The target was a zinc-finger domain-containing protein from Paracoccaceae, possibly one domain of it.

Target sequence: MSATASKPDAPEAPETETVTRWKVACDGGEGALGHPRVWLNIPRDTGYVECGYCDKKYIIDRAHAHDDH

Starting minibinder sequence: SVERRFVAYHRRAVALKPEAARMGKSEREIKRFRAESRRLKRSYLRILAGNSPGEARRRIRRLAVRARALLRRVLRFLQ

All structures and binding outcomes described here were computed, and none was measured.

Step 1 combined H10W and L45K, and the variant was far less likely to bind, by the model, than the starting design. The binder's His10, on helix 1, had hydrogen-bonded to the backbone of target Leu33 and packed against that loop residue, which the binder's Leu45 reached from helix 2. The variant could not be placed reliably, so its contacts were unknown. A bulky indole and a new charge may both have been hard to accommodate around a leucine. The starting design remained the running best.

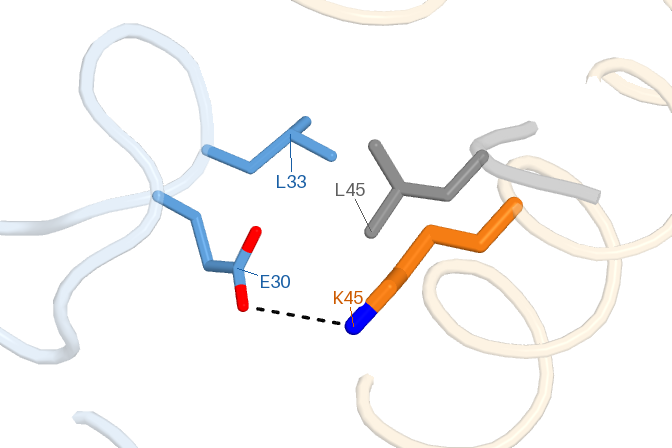
L45K near target Glu30 and Leu33, with the old side chain in gray, the new one in orange and the target's residues in blue. Throughout, dashed lines are the polar contacts of just the one model drawn; only those that persist from model to model count as bonds in the text.

Step 2, A15F with R38D, gave a much poorer predicted binder. The binder's Ala15 had only grazed target Tyr53. Its Arg38, on helix 2, had hydrogen-bonded to the backbones of target Glu12 and Cys54, packed along Glu12, Ala13 and Pro14, and formed a salt bridge with Asp55. No dependable arrangement emerged. A short, negative aspartate among these acidic residues was the likelier problem, although the edits were not separated.

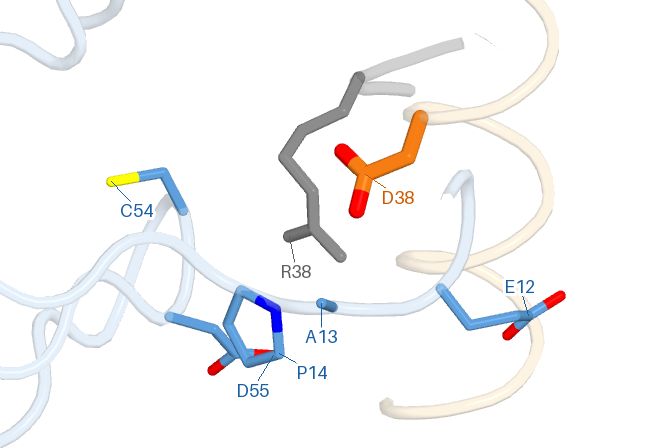
R38D beside target Glu12, Ala13, Pro14, Cys54 and Asp55.

In step 3, F6D and K41G were predicted to weaken binding greatly. The binder's Phe6 had rested against target Leu33. Its Lys41 had packed against target Glu30 and Leu33, paired with the Glu30 carboxylate and hydrogen-bonded to the Gly28 backbone. The modelled complex was uncertain, but both edits plausibly stripped nonpolar cover from target Leu33, and glycine could also have loosened helix 2.

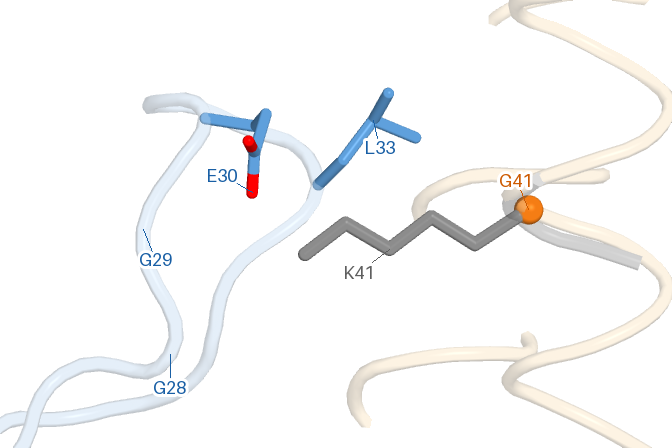
K41G laid onto the earlier design's pose, near target Gly28, Glu30 and Leu33.

H10M and K17E, in step 4, also made a far poorer predicted binder, with no well-defined position on the target. Methionine had no polar group to match the hydrogen bond from the binder's His10 to target Leu33. The binder's Lys17 had only brushed target Gly52 and Tyr53, so the charge reversal may have mattered more than any lost contact, given the target's many acidic residues.

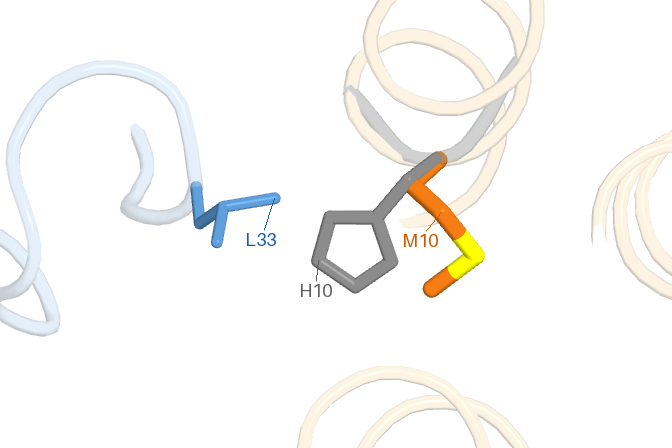
H10M laid onto the earlier design's pose, next to target Leu33.

Step 5 paired R38L with L45M and left the design less likely to bind, by the model. The complex was again unresolved. Leucine could not supply the binder's Arg38 hydrogen bonds or its salt bridge to target Asp55, whereas methionine at binder position 45 at least preserved the nonpolar character facing target Leu33.

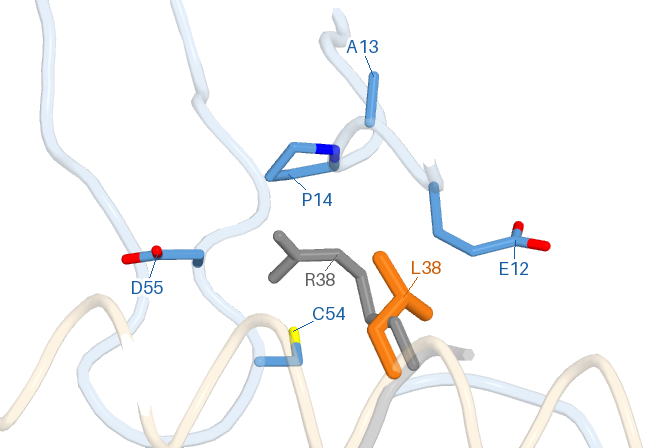
R38L near target Glu12, Pro14, Cys54 and Asp55.

With K41N and L45K in step 6, predicted binding weakened sharply and no reliable placement was found. Asparagine was uncharged and probably too short to span target Gly28, Glu30 and Leu33 as the binder's Lys41 had. A lysine one helical turn away, in place of the leucine facing target Leu33, evidently did not compensate.

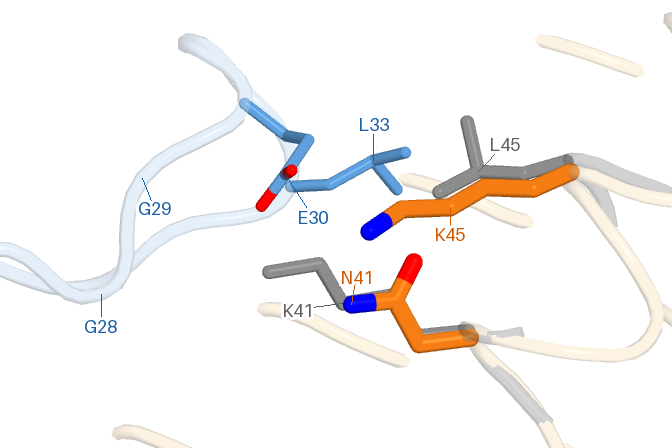
K41N and L45K laid onto the earlier design's pose, near target Gly28, Glu30 and Leu33.

Step 7 changed the same positions through K41A and L45F, and the result was far less likely to bind, by the model. Its contacts could not be established. Both new side chains were nonpolar, which suggested that hydrophobicity alone was not enough here: alanine could not pair with target Glu30, and phenylalanine may have crowded target Leu33.

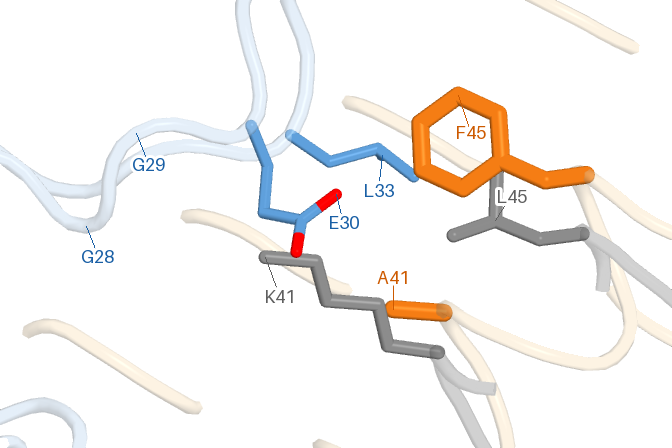
K41A and L45F beside target Gly28, Glu30 and Leu33.

Step 8, K31P with L45M, produced a poorer predicted binder whose orientation was uncertain. The binder's Lys31 had formed salt bridges with Glu50 and Asp55 on the target's strands. Proline removed that charge and could have distorted helix 2. Because L45M was also present in step 5, a cost from shortchanging the leucine's fit against target Leu33 could not be excluded in either step.

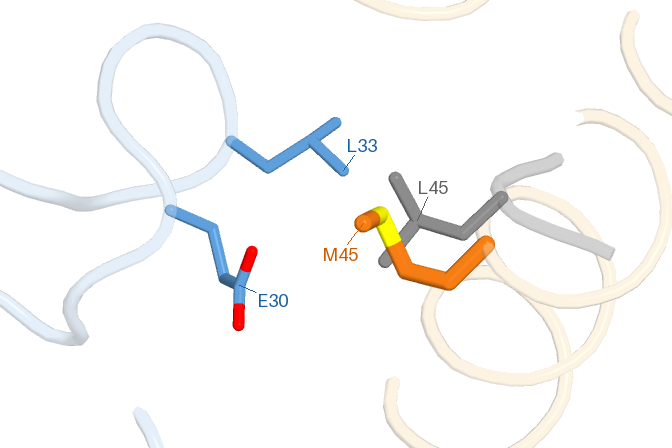
L45M near target Glu30 and Leu33.

R38N and K41Y were tested in step 9 and were predicted to weaken binding by a large margin. The model settled on no clear complex. The edits removed the binder's positive charges facing target Asp55 and Glu30, and neither a short amide nor a rigid ring seemed able to replace the long, flexible originals. None of the edits so far was carried forward.

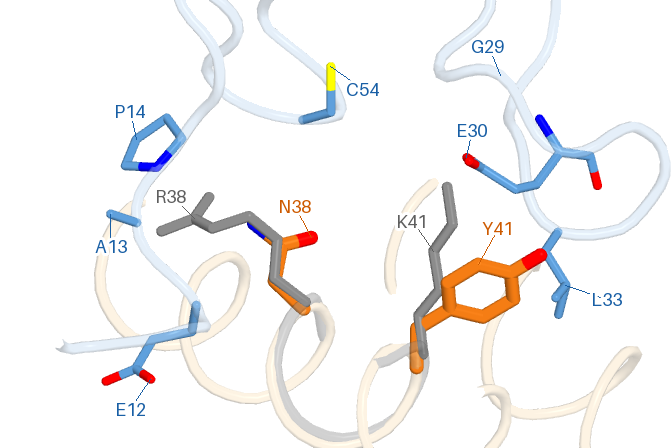
K41Y and R38N laid onto the earlier design's pose, near target Glu12, Pro14, Glu30, Leu33 and Cys54.

Step 10 introduced A15Y and K17F, and the design became far more likely to bind, by the model. Where the binder's Ala15 had scarcely reached target Tyr53, Tyr15 packed against target His35 and Pro36. The binder's Phe17, like the lysine before it, only skimmed target Gly52 and Tyr53. Elsewhere, the binder's Arg42 and Arg46 gained salt bridges to target Glu12, while its His10 lost contact with target Leu33 and its Arg11 stopped packing on target Ala32. Aromatic packing against the histidine and proline rings was a plausible source of the gain, although A15Y was not tested alone. This design became the running best.

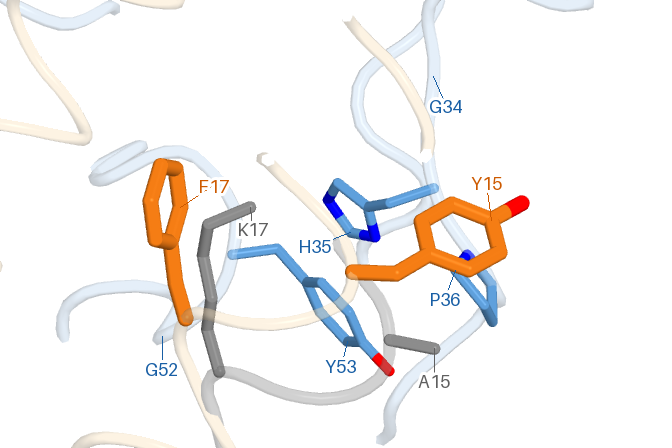
A15Y and K17F near target His35, Pro36, Gly52 and Tyr53.

In step 11, K31R and R46F yielded a poorer predicted binder than the new running best, and both were dropped. The binder's Arg31 lost the lysine's salt bridges to target Glu50 and Asp55, retaining only marginal contact with Asp55. Its Phe46 made no stable contact, whereas the arginine had paired with target Glu12. The binder's Lys41 gained a hydrogen bond to the target Gly29 backbone, and its Arg38 stopped packing on target Ala13. The lost ion pairs probably explained the decline, and keeping a positive charge at position 31 had not preserved its contacts.

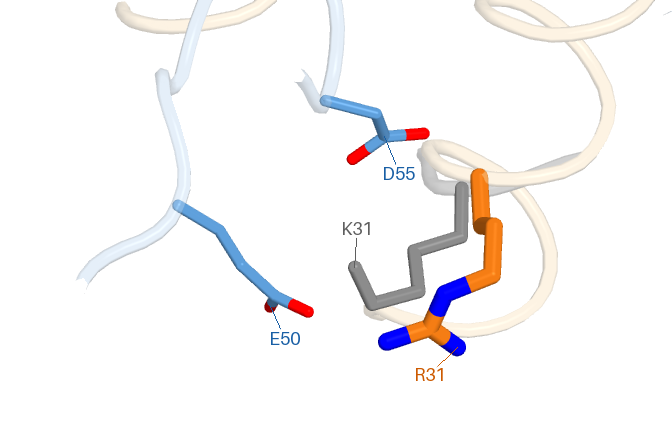
K31R beside target Glu50 and Asp55.

Step 12, V7I with R66E, left predicted binding essentially unchanged. The binder's Ile7 packed on target Ala32 just as the valine had, so the extra carbon found no new partner. Binder position 66, on helix 3, had no lasting target contact with either charge. Neither edit was kept.

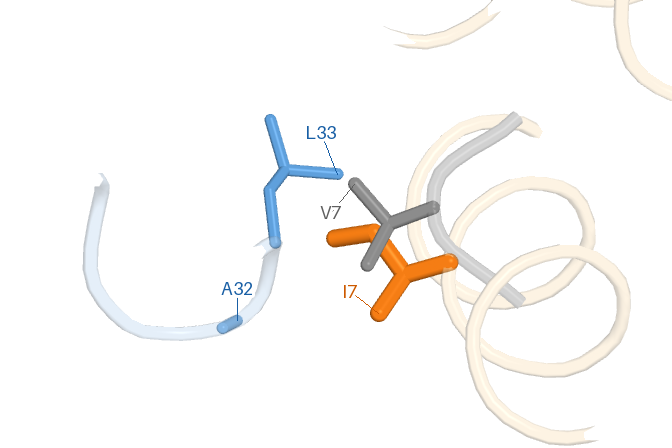
V7I near target Ala32 and Leu33.

Step 13 combined F17Y and R34Q and was predicted to strengthen binding. The binder's Arg34 had hydrogen-bonded to the target Gly52 backbone, packed along Gly52 to Asp55 and formed a salt bridge with Asp55. Gln34 gave up that bridge and much of the packing, but its amide hydrogen-bonded to the backbones of target Gly52 and Tyr53, and it still lay against Asp55. The binder's Tyr17 remained at the fringe of target Gly52 and Tyr53.

Other contacts shifted too. The binder's His10 regained packing on target Leu33, and its Tyr15 extended to target Tyr53. Against that, the binder's Arg38 and Arg46 lost their salt bridges to target Asp55 and Glu12, respectively, and its Glu27 came near the like-charged target Glu50. Closer packing along helix 1 may have outweighed these costs, but neither edit could be credited alone. Both entered the running best.

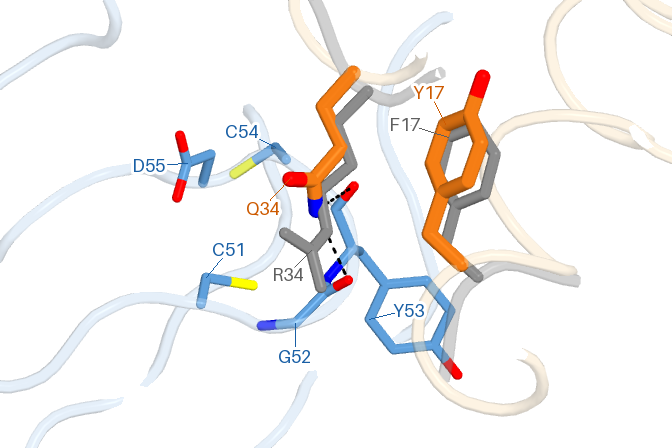
R34Q and F17Y near target Gly52, Tyr53, Cys54 and Asp55.

F6M and Y15A, in step 14, made the design less likely to bind, by the model, and were discarded. The binder's Met6 did not maintain the phenylalanine's contact with target Leu33. Its Ala15 lost the packing on target His35 and Pro36 and only grazed Tyr53. The binder's Leu45 also left target Leu33, while its Val7 moved onto it. The result was consistent with a role for either aromatic ring, or both.

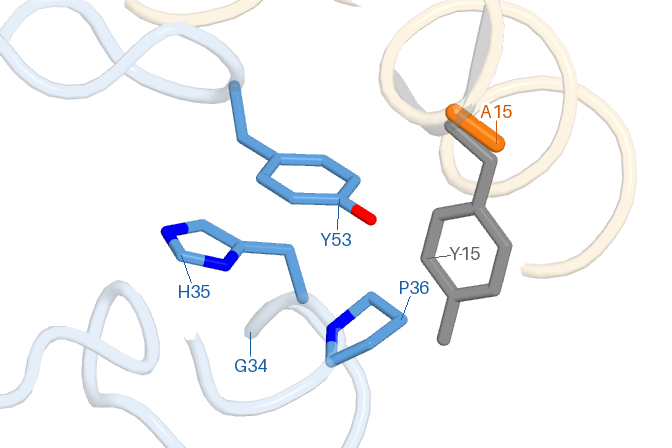
Y15A beside target His35, Pro36 and Tyr53.

Step 15 tested Y15W with E27V, and the variant was about as likely to bind as the running best, by the model. The binder's Trp15 kept the packing on target His35 and Pro36 but not on Tyr53. Its Val27 removed the like-charge approach to target Glu50 and formed no steady contact. Either large ring appeared to suit position 15, though opposing effects of the edits could have cancelled. The running best was retained.

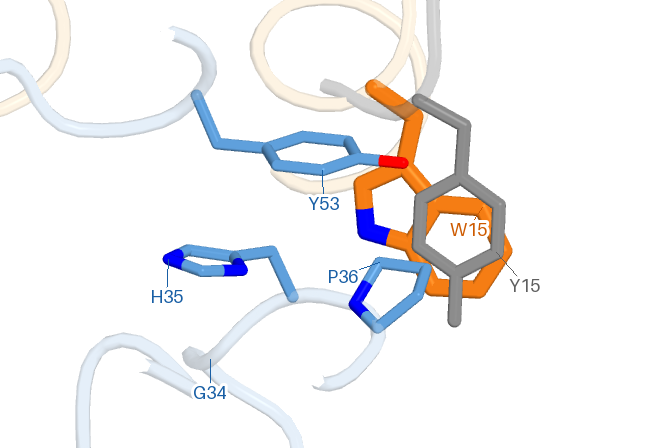
Y15W near target His35, Pro36 and Tyr53.

Step 16, P18D with Y44V, gave a far poorer predicted binder that could not be positioned with confidence. The binder's Pro18 had packed on target Gly52 and Tyr53, and its Tyr44 on target Leu33. Aspartate put a charge at a packing site, and valine probably lacked the tyrosine's reach. Neither edit was adopted.

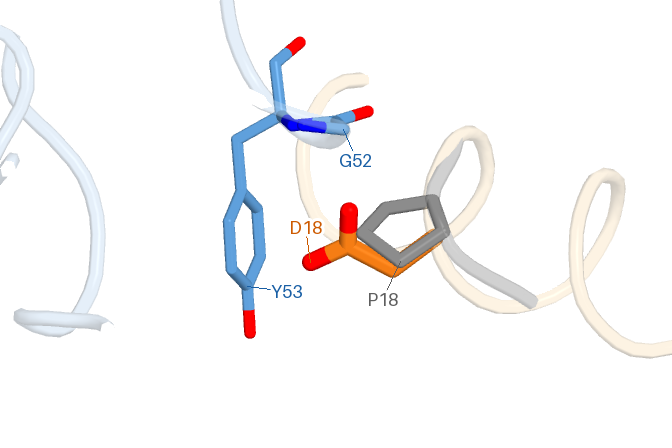
P18D laid onto the earlier design's pose, next to target Gly52 and Tyr53.

In step 17, R32A and Q34R made little difference to predicted binding. Binder position 32 had no steady target contact before or after. The restored Arg34 recovered its salt bridge to target Asp55 and its packing on Gly52 and Cys54, but lacked the glutamine's hydrogen bond to Tyr53. The binder's Arg38 also paired with target Asp55 again, and its Glu27 was no longer near target Glu50. Its Arg42 exchanged a salt bridge to target Glu12 for a hydrogen bond to the Pro11 backbone. Arginine and glutamine thus seemed comparable at position 34, which cautioned against attributing the gain in step 13 to R34Q. The edits were not kept.

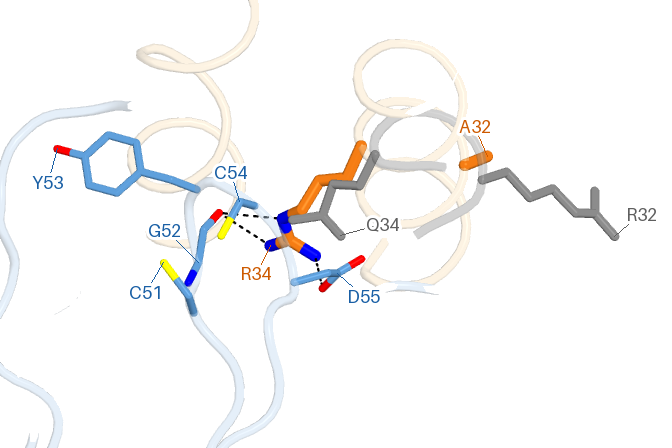
Q34R and R32A, shown with target Gly52, Tyr53, Cys54 and Asp55.

The best design overall came from step 13 and differed from the start by A15Y, K17Y and R34Q. It was a far better predicted binder than the starting design, with a confidently modelled interface.

Final sequence: SVERRFVAYHRRAVYLYPEAARMGKSEREIKRFQAESRRLKRSYLRILAGNSPGEARRRIRRLAVRARALLRRVLRFLQ

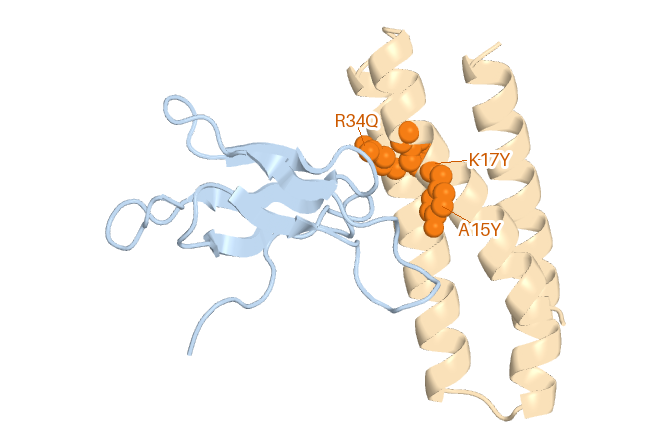
The whole final complex, with the target in pale blue, the binder in pale orange and the side chains that differ from the start as orange spheres.

The predictions favored a binder that surrounded target Leu33 with packing side chains, here Phe6, His10, Tyr44 and Leu45, while the binder's Val7 and Arg11 met target Ala32. They favored a large aromatic residue at binder position 15, tyrosine or tryptophan, against target His35 and Pro36, with the binder's Val14 and Pro18 packing on target Tyr53. An aromatic residue at binder position 17 accompanied both gains, although its slight contacts did not explain a benefit.

Along helix 2, the predictions favored long, positive side chains facing the target's acidic residues and exposed backbone: Lys31 toward target Glu50 and Asp55, Arg38 and Arg42 along the target's Glu12 loop, and Lys41 at target Gly28, Glu30 and Leu33. Binder position 34 accepted glutamine or arginine, each hydrogen-bonding to the target Gly52 backbone. Because edits always came in pairs, these preferences remained inferences. The changes to avoid, by the model, were acidic residues at binder positions 6, 17, 18 and 38, replacement of the binder's Lys31, Arg38 or Lys41, and disturbance of the cluster around target Leu33.